Interviewer: The target is a PA14 domain-containing protein from Fusarium: MSSAQGFITSIQPGRFTATFNIDDSVYVFSGDVNPPTQPFQSNSATLEYNSVESLGGFQQFNGIIGSGNEVSFTFSDGTAIKGPLDIPVNPASQVSGTGSWSLN

The starting nanobody is: EVQLVESGGGVVQPGRSLRLSCAASGFEFSRHMMHWVRQAPGKGLEWIGNIYAGGGTDYNPSLKSLVTISRDDSTNTLYLQMNSLRAEDTAIYYCARPGYYSGGFYDVEAFKYWGKGTLVTVSS

Backbone model:
């Protein structure tokens, strides 16, 4: 299990991106959450992953936004994204969703 | 080497539509998100939007109703559809790919890979 640092932003209601540097490449996960949430952001997010080959294609996830002033997503392949929220989200939301990895 | 070549620009009357193309080579296009950016005469760079490898899109809120970004991974081609064109849409239009960590869509000055651009002139 490897780790990378990055950030999470929510540009539109119900959508977010999570961006991570790994070596000389930038990996971006674009996800849709259900139910839609208020905007959220983490300037210091951690990606936990098995290998860069797992950071591709379509992924399903579950997550919690706001609990303990954190955001946390767990992917069906065991990949995880988590970080402290820059601004609190209240009430906390339990979400699920789908998305895909892109190289930037 | 990464190459991006825009095409489809030209002179067009106000109110018309135009589709721009960007031919990509030198990288695995289907795995990369791609961006469109424009620069009007005498102005700074303006981010238009992006498309992710999975096909989702994000747009500059001021342009969202006027533009659509799409991709064809079988031909390594990125598209920008523009509708209801106005004189203020006159600009050089670029496709771009960041090659390093950036601050998101509004940090276009940090993008590393650019095409040479295609000029769109909206004039009656």

Designer: Every structure and binding outcome here is a computational prediction, not a measurement.

Interviewer: With each chain numbered sequentially, the first candidate makes R97K and Y101L in the binder's CDR3. R97 grazes target N104, while Y101 rests against target F7, T19 and N21. What happens?

Designer: It scores about level with the starting design, which remains the reference, our best so far. K97 has no lasting contact, and L101 only brushes target N21 and V26. The contacts don't explain why the lost packing costs so little.

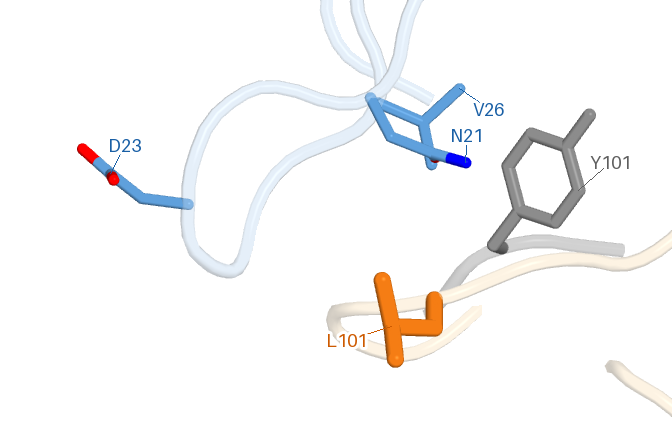
Y101L near target N21, D23 and V26, with the old binder overlaid on the new pose (old side chain gray, new orange, target blue). Here and below, any dashes link polar atoms that lie close in one sampled model; a bond that most other predictions lack is treated as absent in the text.

Interviewer: Binder G99, also in CDR3, lightly touches target N104. What about G99S?

Designer: Roughly a tie, so it isn't kept. Serine touches N104 just as lightly, and binder Y101 loses its packing against target T19.

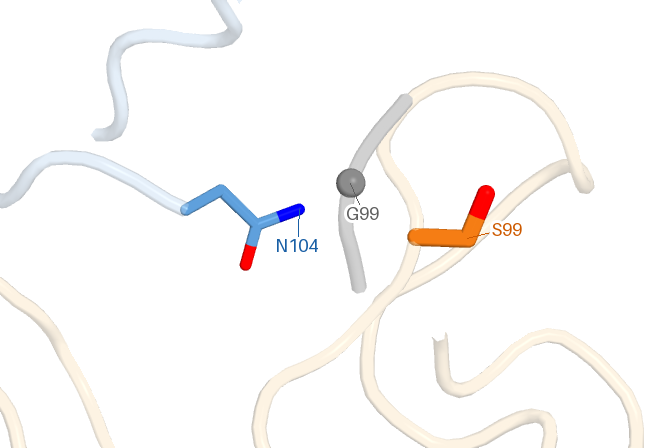
G99S beside target N104.

Interviewer: In CDR1, H32 lies against target L103. How does H32S fare?

Designer: It scores below the reference. Serine hardly reaches L103, so it probably cannot replace the surface that the histidine ring supplies.

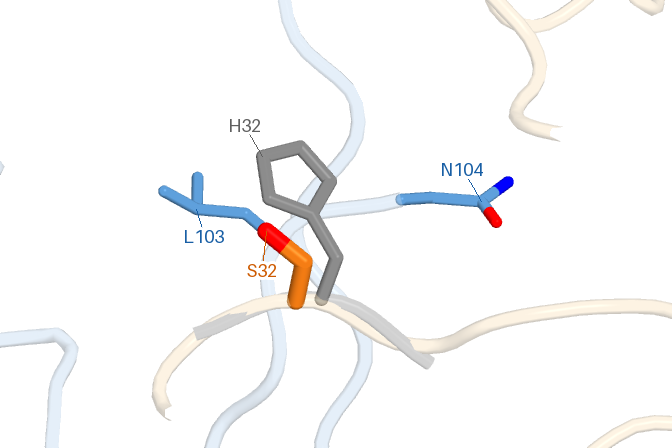
H32S with target L103 and N104.

Interviewer: Y52 in CDR2 covers T17 and S30, both on target strands. What does Y52M do?

Designer: That candidate lands far below the reference, and the prediction cannot place the binder reliably. A flexible methionine may be a poor substitute for a flat, rigid ring against these strands.

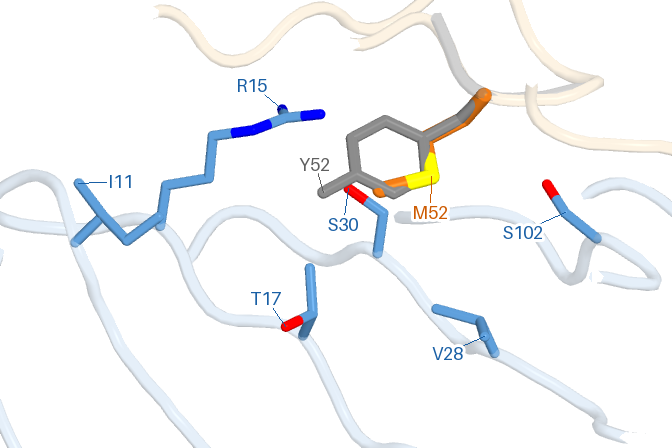
Y52M among target residues including T17, V28 and S30.

Interviewer: D58, also in CDR2, forms a salt bridge with target R15. And D58M?

Designer: It scores far below the reference, with no dependable binding arrangement. Losing the negative charge that pairs with the arginine is a plausible cause.

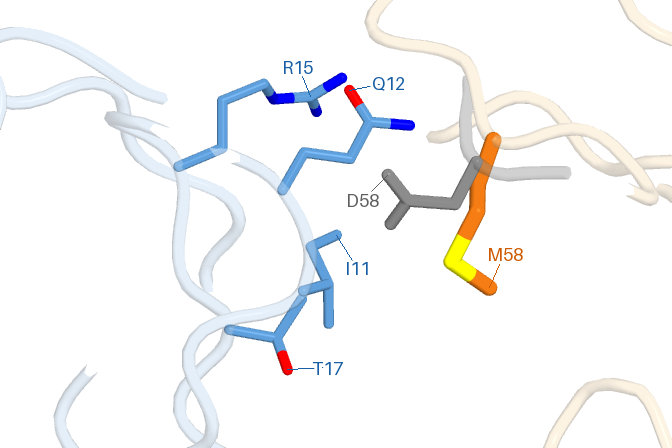
D58M near target I11, Q12, R15 and T17.

Interviewer: Next come R31L and Y52F together. Binder R31 leans on target L103, and their backbones share a hydrogen bond; Y52 meets target T17 and S30.

Designer: The pair falls far below the reference. The complex is too uncertain for reading contacts, and this candidate alone cannot tell us which mutation is responsible.

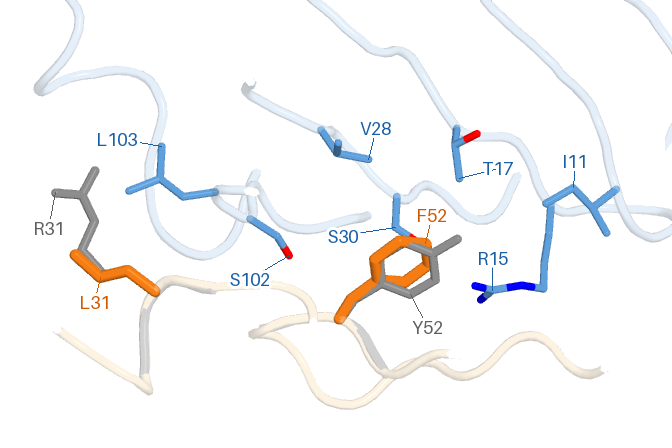
R31L and Y52F overlaid on the earlier pose, with target T17, S30 and L103.

Interviewer: F105 in CDR3 has no consistent contact with the target. What comes of F105E?

Designer: It scores on a par with the reference, which stays. Glutamate finds no steady partner either, which may be why such a different side chain is tolerated.

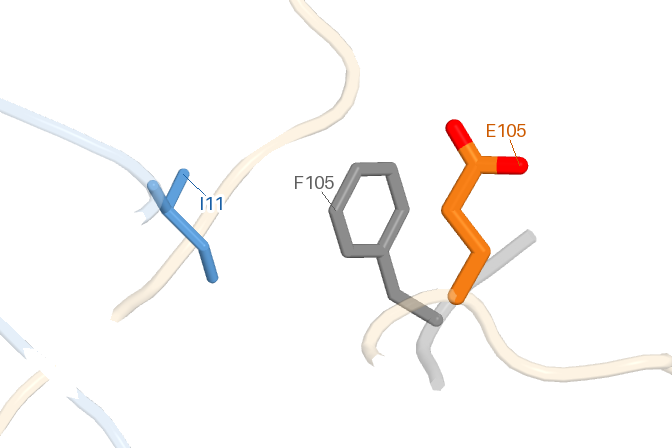
F105E with target I11.

Interviewer: The backbone of G54 in CDR2 hydrogen-bonds to target S100. How about G54L?

Designer: The score is essentially unchanged, so glycine stays. Leucine nestles against target G57, F58 and S100, and binder H35 gains a hydrogen bond to target N104. Extra contacts need not improve predicted binding.

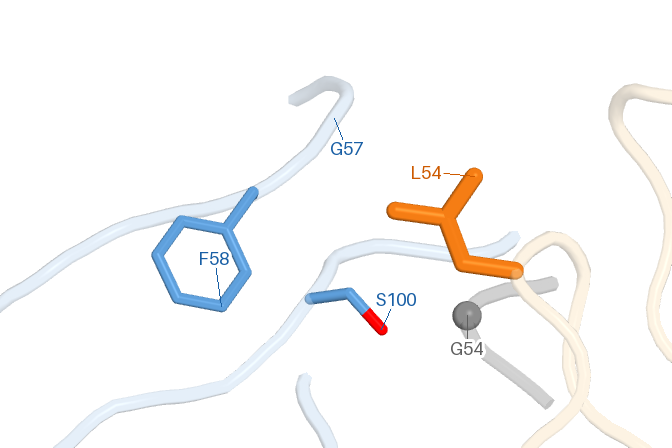
G54L with target G57, F58 and S100.

Interviewer: Back to binder Y52, over target T17 and S30. What does Y52L give?

Designer: A score far below the reference, and no trustworthy placement. Together with methionine, this suggests that hydrophobic bulk cannot stand in for the ring.

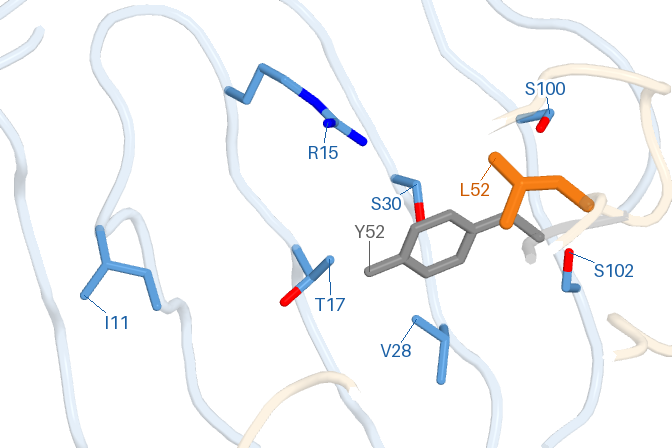
Y52L amid target residues including T17, S30 and S102.

Interviewer: And H32L, at the binder histidine that rests on target L103?

Designer: It comes in below the reference. Leucine still packs against L103, so the contacts don't explain the drop. Since serine also does worse, histidine's particular shape or polarity may matter.

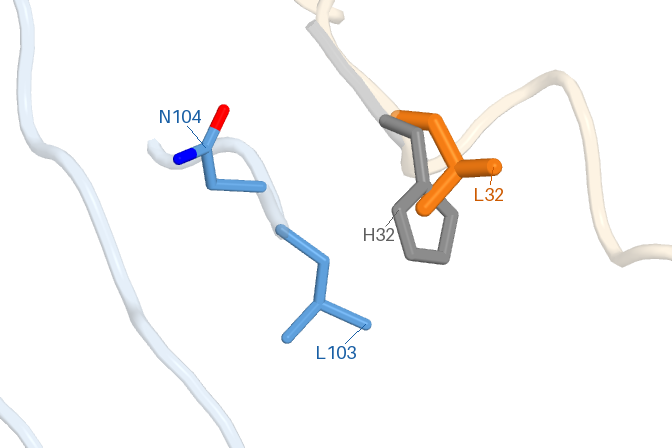
H32L beside target L103 and N104.

Interviewer: Binder G103 in CDR3 has no regular partner on the target. What happens with G103P?

Designer: This candidate scores above the reference and replaces it. Proline settles against target F7. Its ring probably offers the phenylalanine a nonpolar surface that glycine lacks, and it may also stiffen the loop.

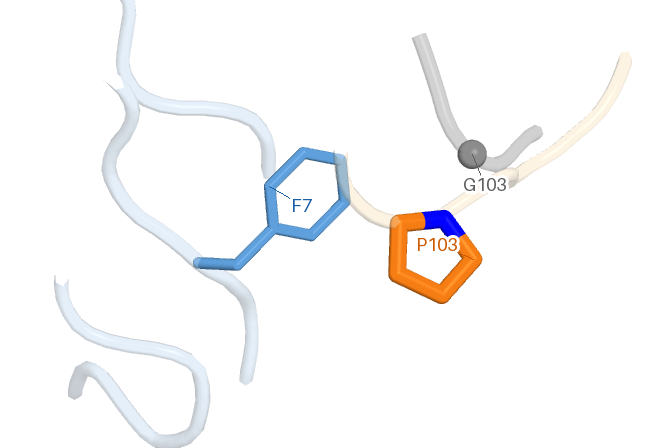
G103P next to target F7.

Interviewer: On that background, D58N comes with P98G. Binder D58 pairs with target R15, and P98 in CDR3 sits against target N104.

Designer: Together they score far below the reference, leaving the binder's position uncertain. Asparagine removes the charge, as methionine did, while glycine may loosen CDR3. Either or both could be responsible.

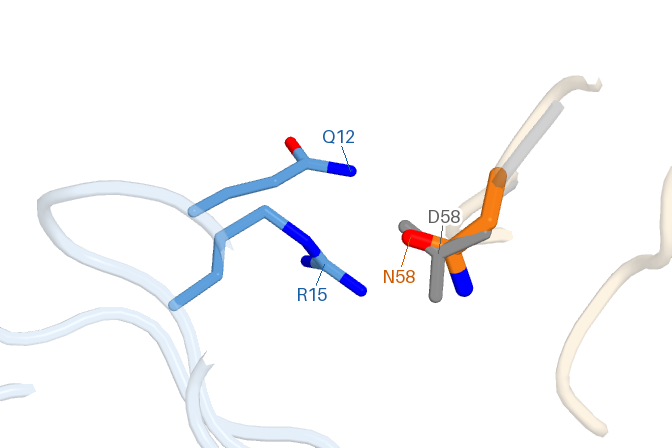
D58N overlaid on the earlier pose, with target Q12 and R15.

Interviewer: What about P98N alone, changing that same proline against target N104?

Designer: It rises above the reference and is carried forward with G103P. Asparagine also lies against N104. A polar side chain may suit that polar neighbor better, though the contacts show no clear reason.

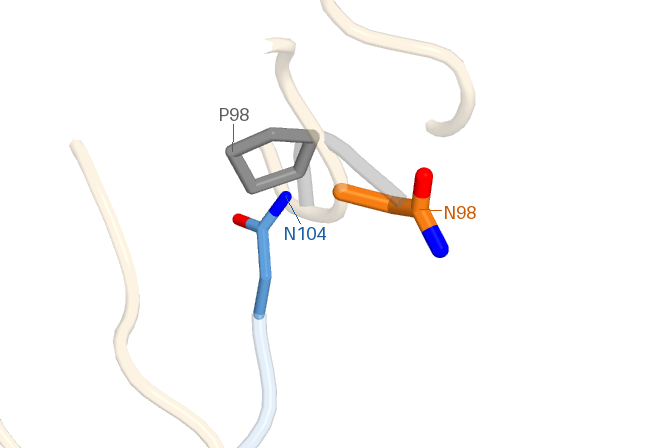
P98N beside target N104.

Interviewer: Now Y52F by itself, at the binder ring covering target T17 and S30?

Designer: It scores about even with the reference, so tyrosine stays. Phenylalanine keeps both contacts, suggesting that the ring matters and the hydroxyl is dispensable. That casts suspicion on R31L in the earlier pair, although the background has since changed.

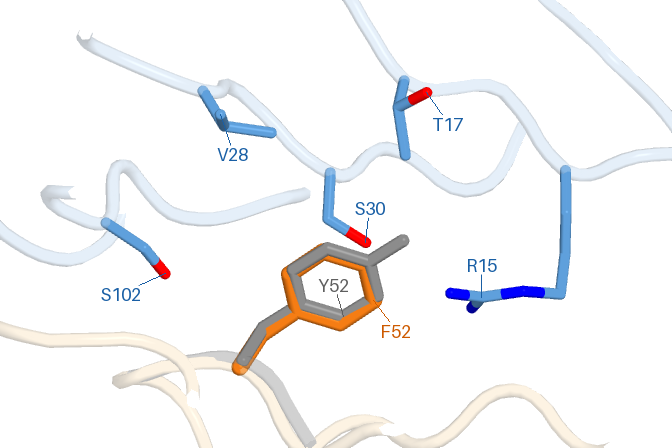
Y52F with target residues including T17, V28 and S30.

Interviewer: Next are M33I and Y100A. M33 in CDR1 contacts target V28, S102 and N104, with a backbone-to-backbone hydrogen bond to L103. Y100 in CDR3 just skims target N104.

Designer: The combination scores above the reference, and both mutations are kept. I33 retains V28, S102 and the backbone bond but gives up N104. A100 makes no steady contact, and binder Y101 comes off target F7. Isoleucine might fit the strands more neatly, or alanine might relieve crowding, but neither can be credited separately.

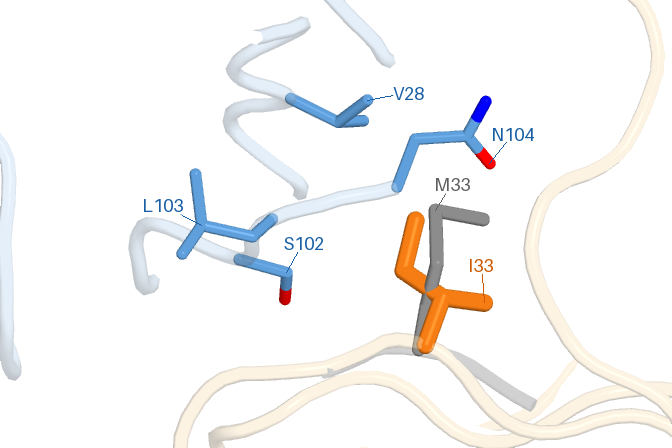
M33I with target V28, S102, L103 and N104.

Interviewer: In this reference, binder N98 only brushes target N104. What does N98S do?

Designer: It scores above the reference and takes its place. Serine hydrogen-bonds to N104, as does the backbone of binder A100, while binder Y101 gains packing against target F7 and F20. Binder H32 and G99 each lose a hydrogen bond to N104, although G99 has a backbone-to-backbone one in the resulting model. The shorter side chain probably puts its polar group at a better bonding distance.

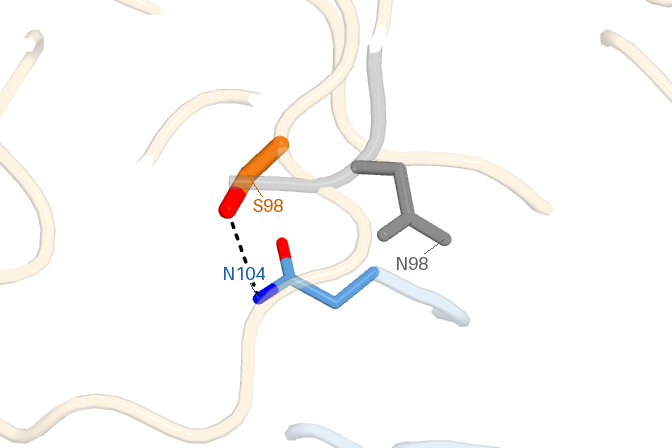
N98S beside target N104.

Interviewer: And Y52S, where the binder's tyrosine rests on target T17 and S30?

Designer: That scores below the reference. Serine makes only glancing contact with target S30, S100 and S102. Binder W47 now meets target I11, and binder T57 gains backbone hydrogen bonds to target Q12 and R15, but these apparently don't make up for the ring.

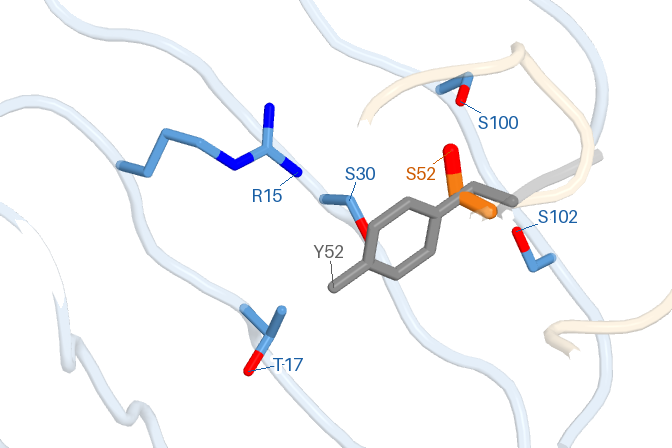
Y52S with target R15, T17, S30, S100 and S102.

Interviewer: Which design is best overall?

Designer: The one carrying M33I, P98S, Y100A and G103P. It scores far above the start, with a confidently predicted interface. Its sequence is: EVQLVESGGGVVQPGRSLRLSCAASGFEFSRHIMHWVRQAPGKGLEWIGNIYAGGGTDYNPSLKSLVTISRDDSTNTLYLQMNSLRAEDTAIYYCARSGAYSPGFYDVEAFKYWGKGTLVTVSS

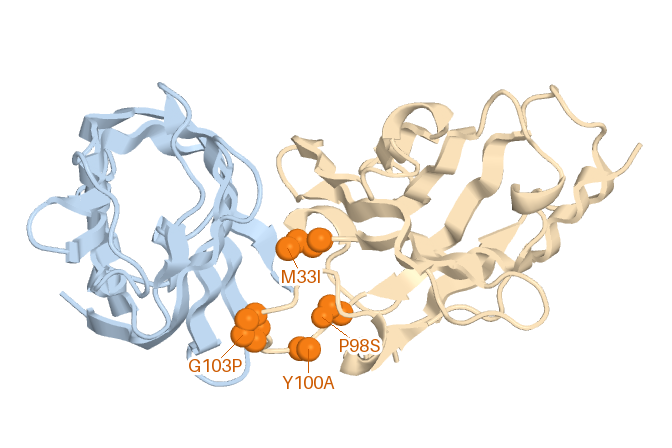
The final complex, with the target pale blue, the binder pale orange and the side chains that differ from the start as orange spheres.

Interviewer: So what does this target want from a binder?

Designer: The predictions favor a grip on the target's C-terminal stretch, S100 to N104. Binder R31 and I33 pair their backbones with target L103, while A53 and G54 make backbone hydrogen bonds to target S102 and S100. Histidine is preferred at binder position 32, and a hydrophobic side chain at 33 covers target V28.

In CDR2, they favor an aromatic ring at 52, tyrosine or phenylalanine, over target T17 and S30, and aspartate at 58 opposite target R15. In CDR3, they favor a small hydrogen-bonding serine at 98 for target N104 and proline at 103 against target F7. Binder Y101 spreads over target F7, T19, F20, N21 and V26, though leucine is tolerated there in an early pair, and binder Y106 rests on target I11.

The predictions argue against removing the ring at binder position 52, neutralizing 58, or putting serine or leucine at 32, and they give some reason for caution about leucine at 31.